# Mutations in a nanobody against a thioredoxin family protein

## The template and its target

The target was a thioredoxin family protein from Bacteroidales, possibly one domain of a longer protein. Many members of this family carry paired cysteines that take part in redox chemistry. The binder was a nanobody of 124 residues. Both chains are numbered sequentially from the first residue shown.

Target sequence: MTDRMEQSEKNVVEDSLSELYDYNTNKKSYEYTFLEFGSVGCHSCRQMEDVMETIKQEYGSRVNVVFINISLKKNRDFVDYFGIATIPTQVLLDKNGKEFFRHSGFLSAEDLSKHFVER

Starting binder sequence: QVQLVESGGSLVQPGGSLRLSCAASGRTFDVYSMGWFRQAPGKEREFVAAIRWSRGRTNYADSAKGRFTLSRDNTKNTVYLQMNSLKPDDTAVYYCAADFEYILSTDPSDIDYWGQGTQVTVSS

Folding the sequences together gives this model.
Amino acid sequence: MTDRMEQSEKNVVEDSLSELYDYNTNKKSYEYTFLEFGSVGCHSCRQMEDVMETIKQEYGSRVNVVFINISLKKNRDFVDYFGIATIPTQVLLDKNGKEFFRHSGFLSAEDLSKHFVER
Amino acid sequence: QVQLVESGGSLVQPGGSLRLSCAASGRTFDVYSMGWFRQAPGKEREFVAAIRWSRGRTNYADSAKGRFTLSRDNTKNTVYLQMNSLKPDDTAVYYCAADFEYILSTDPSDIDYWGQGTQVTVSS
Repeated sequence: MTDRMEQSEKNVVEDSLSELYDYNTNKKSYEYTFLEFGSVGCHSCRQMEDVMETIKQEYGSRVNVVFINISLKKNRDFVDYFGIATIPTQVLLDKNGKEFFRHSGFLSAEDLSKHFVER
Repeated sequence: QVQLVESGGSLVQPGGSLRLSCAASGRTFDVYSMGWFRQAPGKEREFVAAIRWSRGRTNYADSAKGRFTLSRDNTKNTVYLQMNSLKPDDTAVYYCAADFEYILSTDPSDIDYWGQGTQVTVSS
């Protein structure tokens, strides 16, 4: 039987997500959030560091790049909310803080960039 | 310290089904995630499916989604991979994996424990 997060726990996480990543309401200028779930010791997660840096350089004012270390207790509710079962995992959020894409494993900057609308 | 024993690999026709199992023994209290990888001839070992022990959350490679289901039996320290709608491209040695980390890495080089593998062959 699959463990599920209680609705009250979900509500707390959703409030945090809105505060952090709903850019329509928090007045930050980003258009997207790139969440990278991983750990410091994970080989593919280290490879994703270069990808994250590339995205920061190319989209810095448009994409909020955030590393979520799954080993930190403070991040456990986010790990649970997004249902993360493997690392690395990329989760992309839109301007309202809502997920529209995810991928597990290594993802190149080129492939990841396909999800950001050009201006 | 942890031994993984796979079973259930067989020859099946396309469209068929198989159920693989992997039993963990030894110091199993150190294991917080388990999963399956596979290796076809001439290819690198690749991620198939993982289960997080504490929450029962699962994830699947794109090639497995909708066809494979990973489940567990906590009382026996065992995971099962139910494989349906098998295709010739699924032909591989399937390896059970286990890790101290509660979320499994998709990279084979990060895996703490491997089984010896069980052969799955999908051919008419």

The structures and every effect on binding described here were computed with a prediction model; none was measured at the bench.

In the starting model, the binder's third CDR loop did much of the work. I103 packed against the target's I70, I84, A85, T86 and I87, while L104 and T106 paired backbone to backbone with I87. Y102 reached I70 and R76 in the target. Further along the loop, D107 packed on H43 and hydrogen-bonded to S44, and D110 packed on C42 and H43. The second CDR loop added R52 and R55, both in salt bridges with the target's D80, and N59, which hydrogen-bonded to T86 and S104. F47, from the framework, packed on T86. This design was the first template.

## R52K and S109K

R to K at position 52, together with S to K at position 109, in the binder was expected to lower affinity for the target sharply. The template was kept. R52 had formed a salt bridge with the target's D80 while lying close to the like-charged R76; S109 had only grazed H43. In the mutant, neither lysine could be placed reliably. Lysine keeps arginine's positive charge, so loss of charge at position 52 cannot be the reason, and the contacts do not say which mutation did the harm.

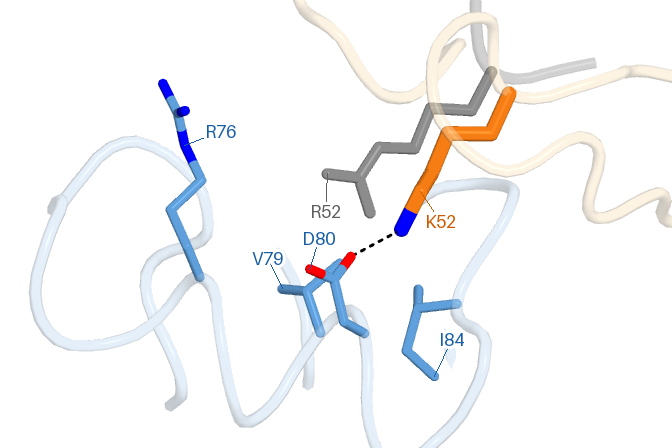
R to K at binder position 52, with the old side chain in gray, the new one in orange and target residues R76, V79, D80 and I84 in blue. Here and below, any dashes link polar atoms that lie close in one sampled model; only those that persist from model to model count as bonds in the text.

## D107V and S109Q

With D to V at position 107 and S to Q at position 109 in place, the target was predicted to be engaged far worse than by the template, which stayed unchanged. D107 had packed on the target's H43 and hydrogen-bonded to S44, beside the light touch of S109 on H43. The model gave no dependable position for either new residue. A likely contributor is that valine's nonpolar side chain cannot replace the hydrogen bond to S44, though the change at 109 came with it.

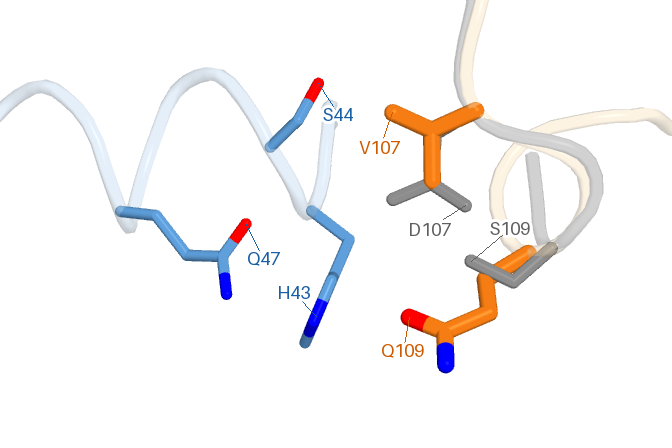
D to V at position 107 and S to Q at position 109 in the binder, near target residues H43, S44 and Q47.

## R55H and D107I

Under R to H at position 55 and D to I at position 107, the interface with the target was predicted to become much weaker. The mutant was set aside. R55 had packed on the target's D3 and formed a salt bridge with D80; D107 had held H43 and S44. The new interface was not resolved with any certainty. Isoleucine, like valine, is nonpolar and cannot hydrogen-bond to S44 through its side chain, which may have contributed. The share due to histidine remains unknown.

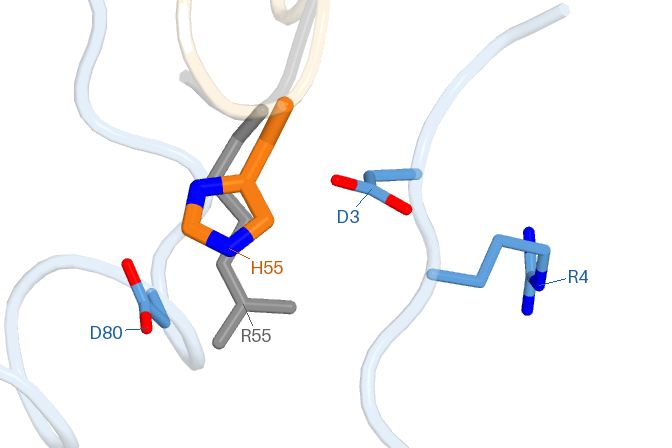
R to H at binder position 55, laid onto the earlier design's pose, near target residues D3, R4 and D80.

## N59V and D110S

N to V at position 59, together with D to S at position 110, in the binder was expected to lower affinity for the target by a wide margin, so the template stood. N59 had hydrogen-bonded to the target's T86 and S104 and packed on T86. D110 had packed on C42 and H43, with a side-chain hydrogen bond to the backbone of H43. Neither replacement settled into a trustworthy position. Valine's nonpolar side chain cannot make the hydrogen bonds that asparagine made, a plausible part of the loss.

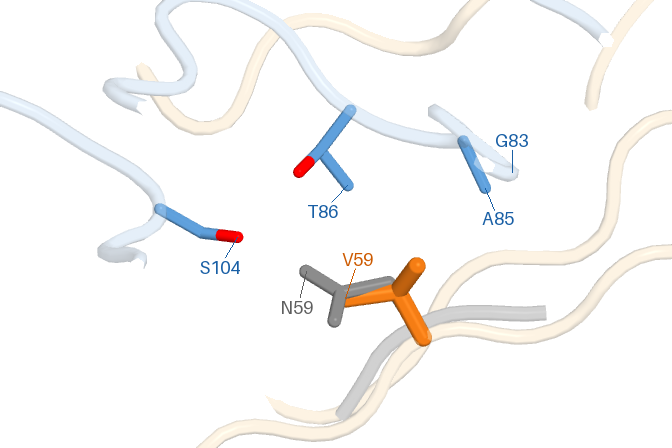
N to V at binder position 59, near target residues G83, A85, T86 and S104.

## T58I and T106I

With T to I at position 58 and T to I at position 106 in place, the target was predicted to be engaged worse than by the template, which was retained. Here the interface could still be read. Position 58 brushed A85 of the target before and after. At 106, the backbone pairing with I87 and the packing on G105 survived, but the packing on T86 disappeared. The unmutated D107 also lost its hydrogen bond to S44. Isoleucine is bulkier than threonine and may have sat less comfortably at 106.

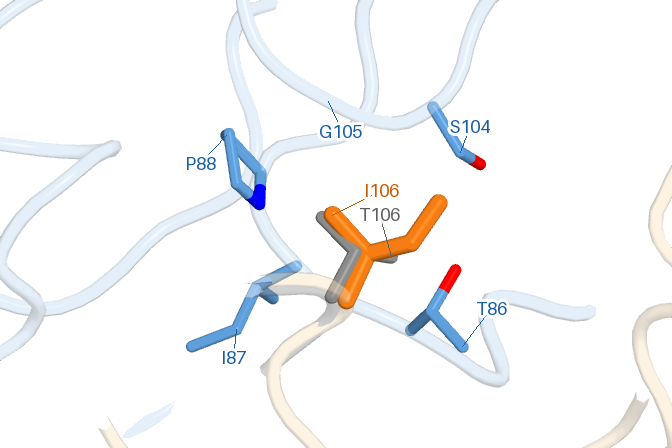
T to I at binder position 106, near target residues T86, I87, P88, S104 and G105.

## T58Y and D110L

Under T to Y at position 58 and D to L at position 110, the interface with the target was predicted to become far weaker, and the template was not replaced. T58 had made only slight contact with the target's A85, whereas D110 had packed on C42 and H43 and hydrogen-bonded to the backbone of H43. The mutant's contacts could not be assigned with confidence. Leucine has no polar group in its side chain to restore that hydrogen bond, which may explain some of the drop; the large tyrosine at 58 could also have mattered.

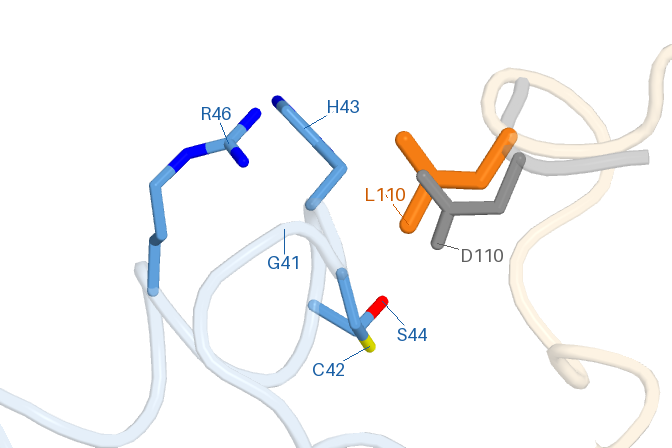
D to L at binder position 110, laid onto the earlier design's pose, near target residues G41, C42, H43, S44 and R46.

## R55K and D110F

R to K at position 55, together with D to F at position 110, in the binder was expected to lower affinity for the target greatly. The same template went forward. R55 had bridged to the target's D80 and packed on D3, and D110 had engaged C42 and H43. The model offered no firm placement for the new pair. Since lysine is also positively charged, the more suspect change is phenylalanine, whose nonpolar ring cannot replace aspartate's hydrogen bond. That remains an inference, because the two were not separated.

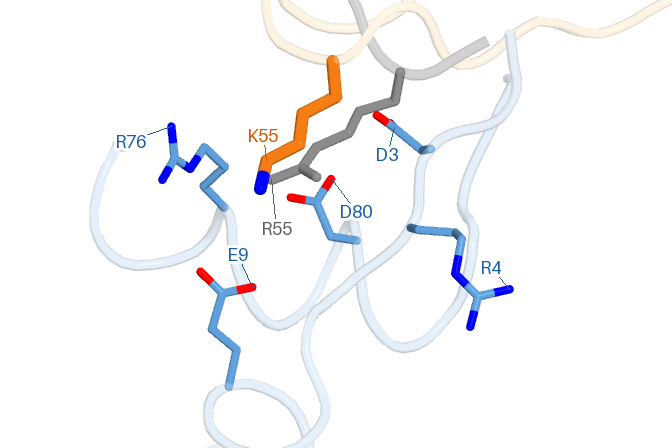
R to K at binder position 55, near target residues D3, R4, E9, R76 and D80.

## S54G and L104V

With S to G at position 54 and L to V at position 104 in place, the target was predicted to be engaged worse than by the template, which was kept. Position 54 had no lasting contact with the target in either model. V104 preserved the backbone pairing with I87 that L104 had made, and Y102 even gained packing on the target's V79. The listed contacts therefore do not account for the decline.

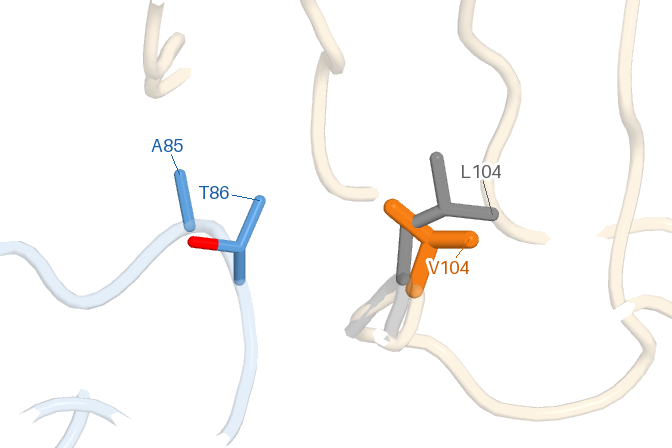
L to V at binder position 104, near target residues A85 and T86.

## R55N and I103V

Under R to N at position 55 and I to V at position 103, the interface with the target was predicted to become stronger. This mutant became the new template. N55 gave up the packing on the target's D3 and the salt bridge with D80, keeping only a faint touch on D80. V103 still packed on I70, I84, A85, T86 and I87, and Y102 gained packing on V79. The salt bridge from R55 thus seemed dispensable in this combination, but the contacts do not show which mutation helped.

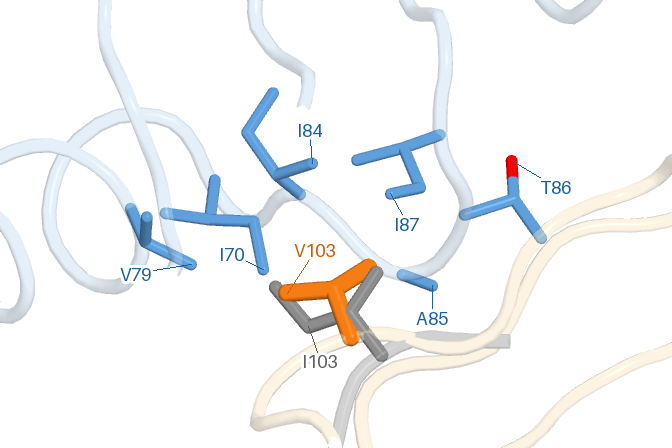
I to V at binder position 103, near target residues I70, V79, I84, A85, T86 and I87.

## T106R and D107S

T to R at position 106, together with D to S at position 107, in the binder was expected to lower affinity for the target severely, leaving the R55N and I103V mutant as the template. T106 had packed on the target's T86 and paired through its backbone with I87; D107 had engaged H43 and S44. No reliable arrangement emerged for the replacements. Arginine is far larger than threonine and charged, so it may not have fitted beside T86. The simultaneous loss of aspartate's charge at 107 prevents a firm assignment.

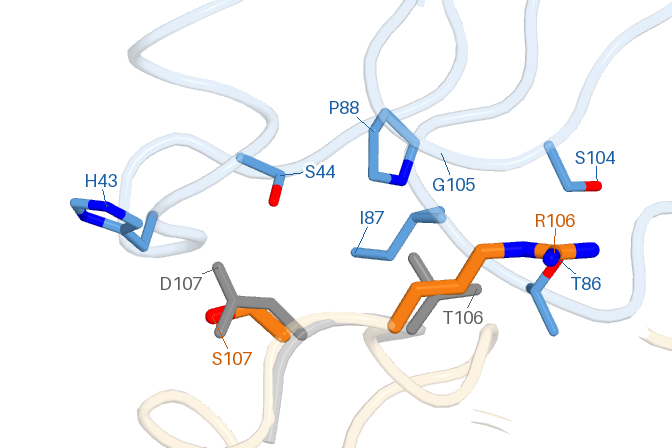
T to R at position 106 and D to S at position 107 in the binder, laid onto the earlier design's pose, near target residues H43, S44, T86, I87, P88, S104 and G105.

## N59D and Y102R

With N to D at position 59 and Y to R at position 102 in place, the target was predicted to be engaged worse than by the template, which stayed in use. D59 still packed on the target's A85 and T86 and hydrogen-bonded to T86, but it also formed a salt bridge with R102 inside the binder. Y102 had packed on the target's R76 and V79 and hydrogen-bonded to D80; R102 held no lasting target contact. Repulsion between R102 and the like-charged R76 may have contributed.

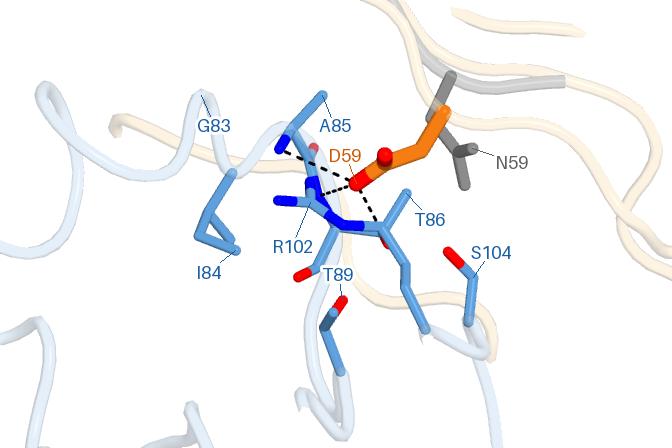
N to D at binder position 59, near target residues G83, I84, A85, T86, T89, R102 and S104.

## S54L and E101Y

Under S to L at position 54 and E to Y at position 101, the interface with the target was predicted to become stronger, and this mutant took over as the template. L54 gained a glancing contact with the target's M1, where S54 had none that lasted. E101 had packed on I70 and hydrogen-bonded to S71; Y101 touched S39, I70, S71 and I87, but only lightly. V103 lost its packing on I84. Tyrosine's uncharged aromatic ring may suit the neighborhood of I70 better than glutamate, though L54 could equally have helped.

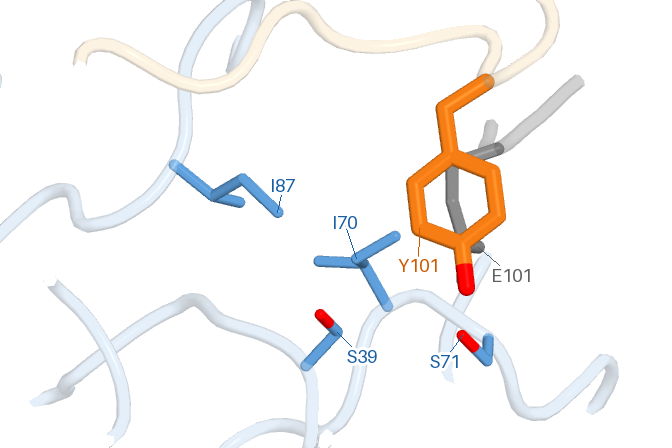
E to Y at binder position 101, near target residues S39, I70, S71 and I87.

## T58L and T106Q

T to L at position 58, together with T to Q at position 106, in the binder was expected to lower affinity for the target drastically. The template carrying L54 and Y101 was retained. T58 had barely met the target's A85. T106 had packed on T86, S104 and G105, paired through its backbone with I87, and added a side-chain hydrogen bond to that residue's backbone. The mutant's binding arrangement was left uncertain. Glutamine is polar but longer than threonine, so size may have counted against it at 106.

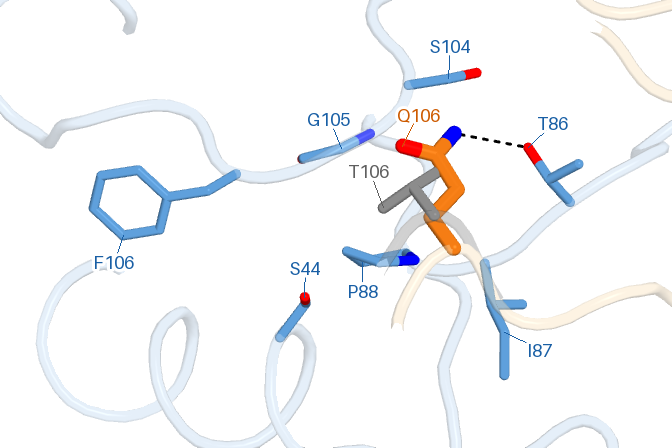
T to Q at binder position 106, near target residues S44, T86, I87, P88, S104, G105 and F106.

## R52F and Y102M

With R to F at position 52 and Y to M at position 102 in place, the target was predicted to be engaged much worse than by the template, which again remained. R52 had formed a salt bridge with the target's D80, hydrogen-bonded to the backbone of I84 and packed on A85. Y102 had packed on I70, R76 and V79 and hydrogen-bonded to R76 and the backbone of I70. Neither new side chain was positioned with confidence. Phenylalanine carries no charge and cannot bridge to D80, a probable part of the loss.

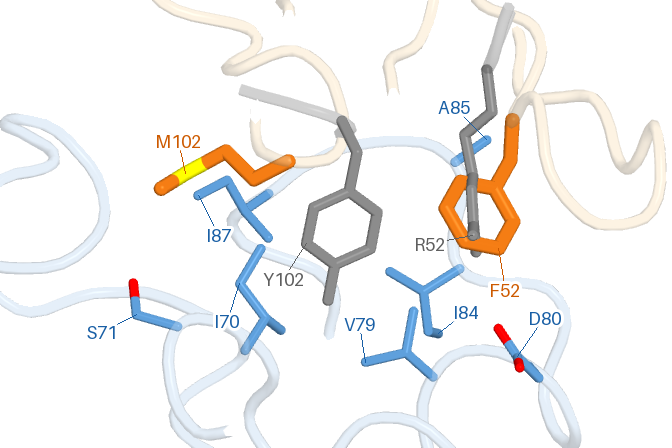
R to F at position 52 and Y to M at position 102 in the binder, near target residues I70, S71, V79, D80, I84, A85 and I87.

## R57S and V103I

Under R to S at position 57 and V to I at position 103, the interface with the target was predicted to become stronger, and this mutant replaced the template. S57 packed on the target's G83, as R57 had. I103, the residue originally found there, kept the packing on I70, A85, T86 and I87 and regained I84, while Y102 lost V79. Isoleucine's larger nonpolar side chain may have helped to fill this patch, but the effect of S57 was not isolated.

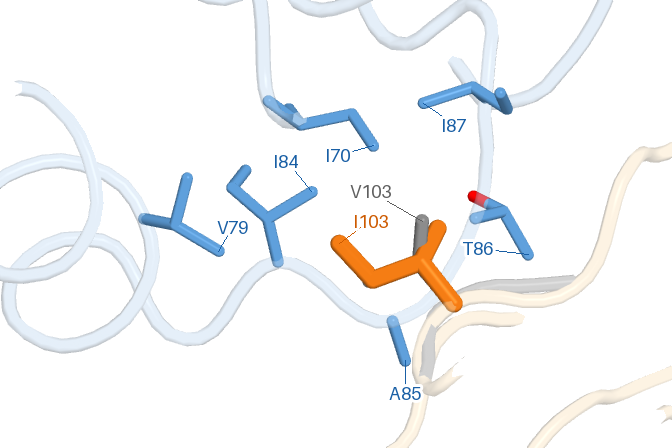
V to I at binder position 103, near target residues I70, V79, I84, A85, T86 and I87.

## The final design

The last template was the best design overall, and its predicted binding was far better than that of the starting nanobody. It differs from the start by S54L, R55N, R57S and E101Y; position 103 returned to isoleucine.

Final binder sequence: QVQLVESGGSLVQPGGSLRLSCAASGRTFDVYSMGWFRQAPGKEREFVAAIRWLNGSTNYADSAKGRFTLSRDNTKNTVYLQMNSLKPDDTAVYYCAADFYYILSTDPSDIDYWGQGTQVTVSS

In its confidently modelled interface, Y101 packed on the target's I70 and hydrogen-bonded to S71, and the backbone of L54 hydrogen-bonded to R4. L104 paired through its backbone with A85 and I87.

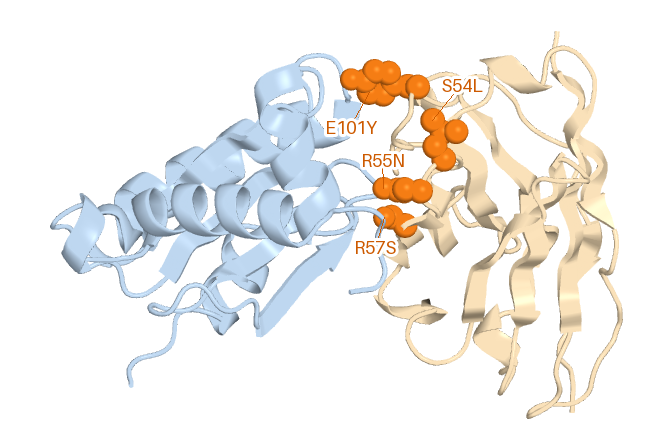
The whole final complex, with the target in pale blue, the binder in pale orange and the side chains that differ from the start as orange spheres.

## What this target wants from a binder

The predictions favor a nonpolar side chain at binder position 103, against the target's I70 and the stretch from I84 to I87. Both valine and isoleucine appeared in improved mutants, so neither is a proven winner. Beside it, tyrosine at 102 fits the mixed surface of I70 and R76; arginine and methionine there both came with losses. Tyrosine at 101 is favored too, with the reservation that it arrived alongside L54.

They also favor arginine at 52, facing D80, and asparagine at 59, near T86. At 106 a small threonine looks best, since isoleucine, arginine and glutamine all accompanied weaker predictions. Aspartates at 107 and 110 suit the area around H43 and S44, and every replacement tried at either position came with a large predicted loss. Threonine at 58 is also the safer choice over larger side chains. Position 55 is more permissive: asparagine was accepted, although histidine and lysine appeared in failed pairs.

What to avoid, on these predictions, is bulk at 106, nonpolar replacements at 107 and 110, and a positive charge at 102 near R76. Because the mutations were made in pairs, each of these lessons is a lead to be tested singly, not a settled rule.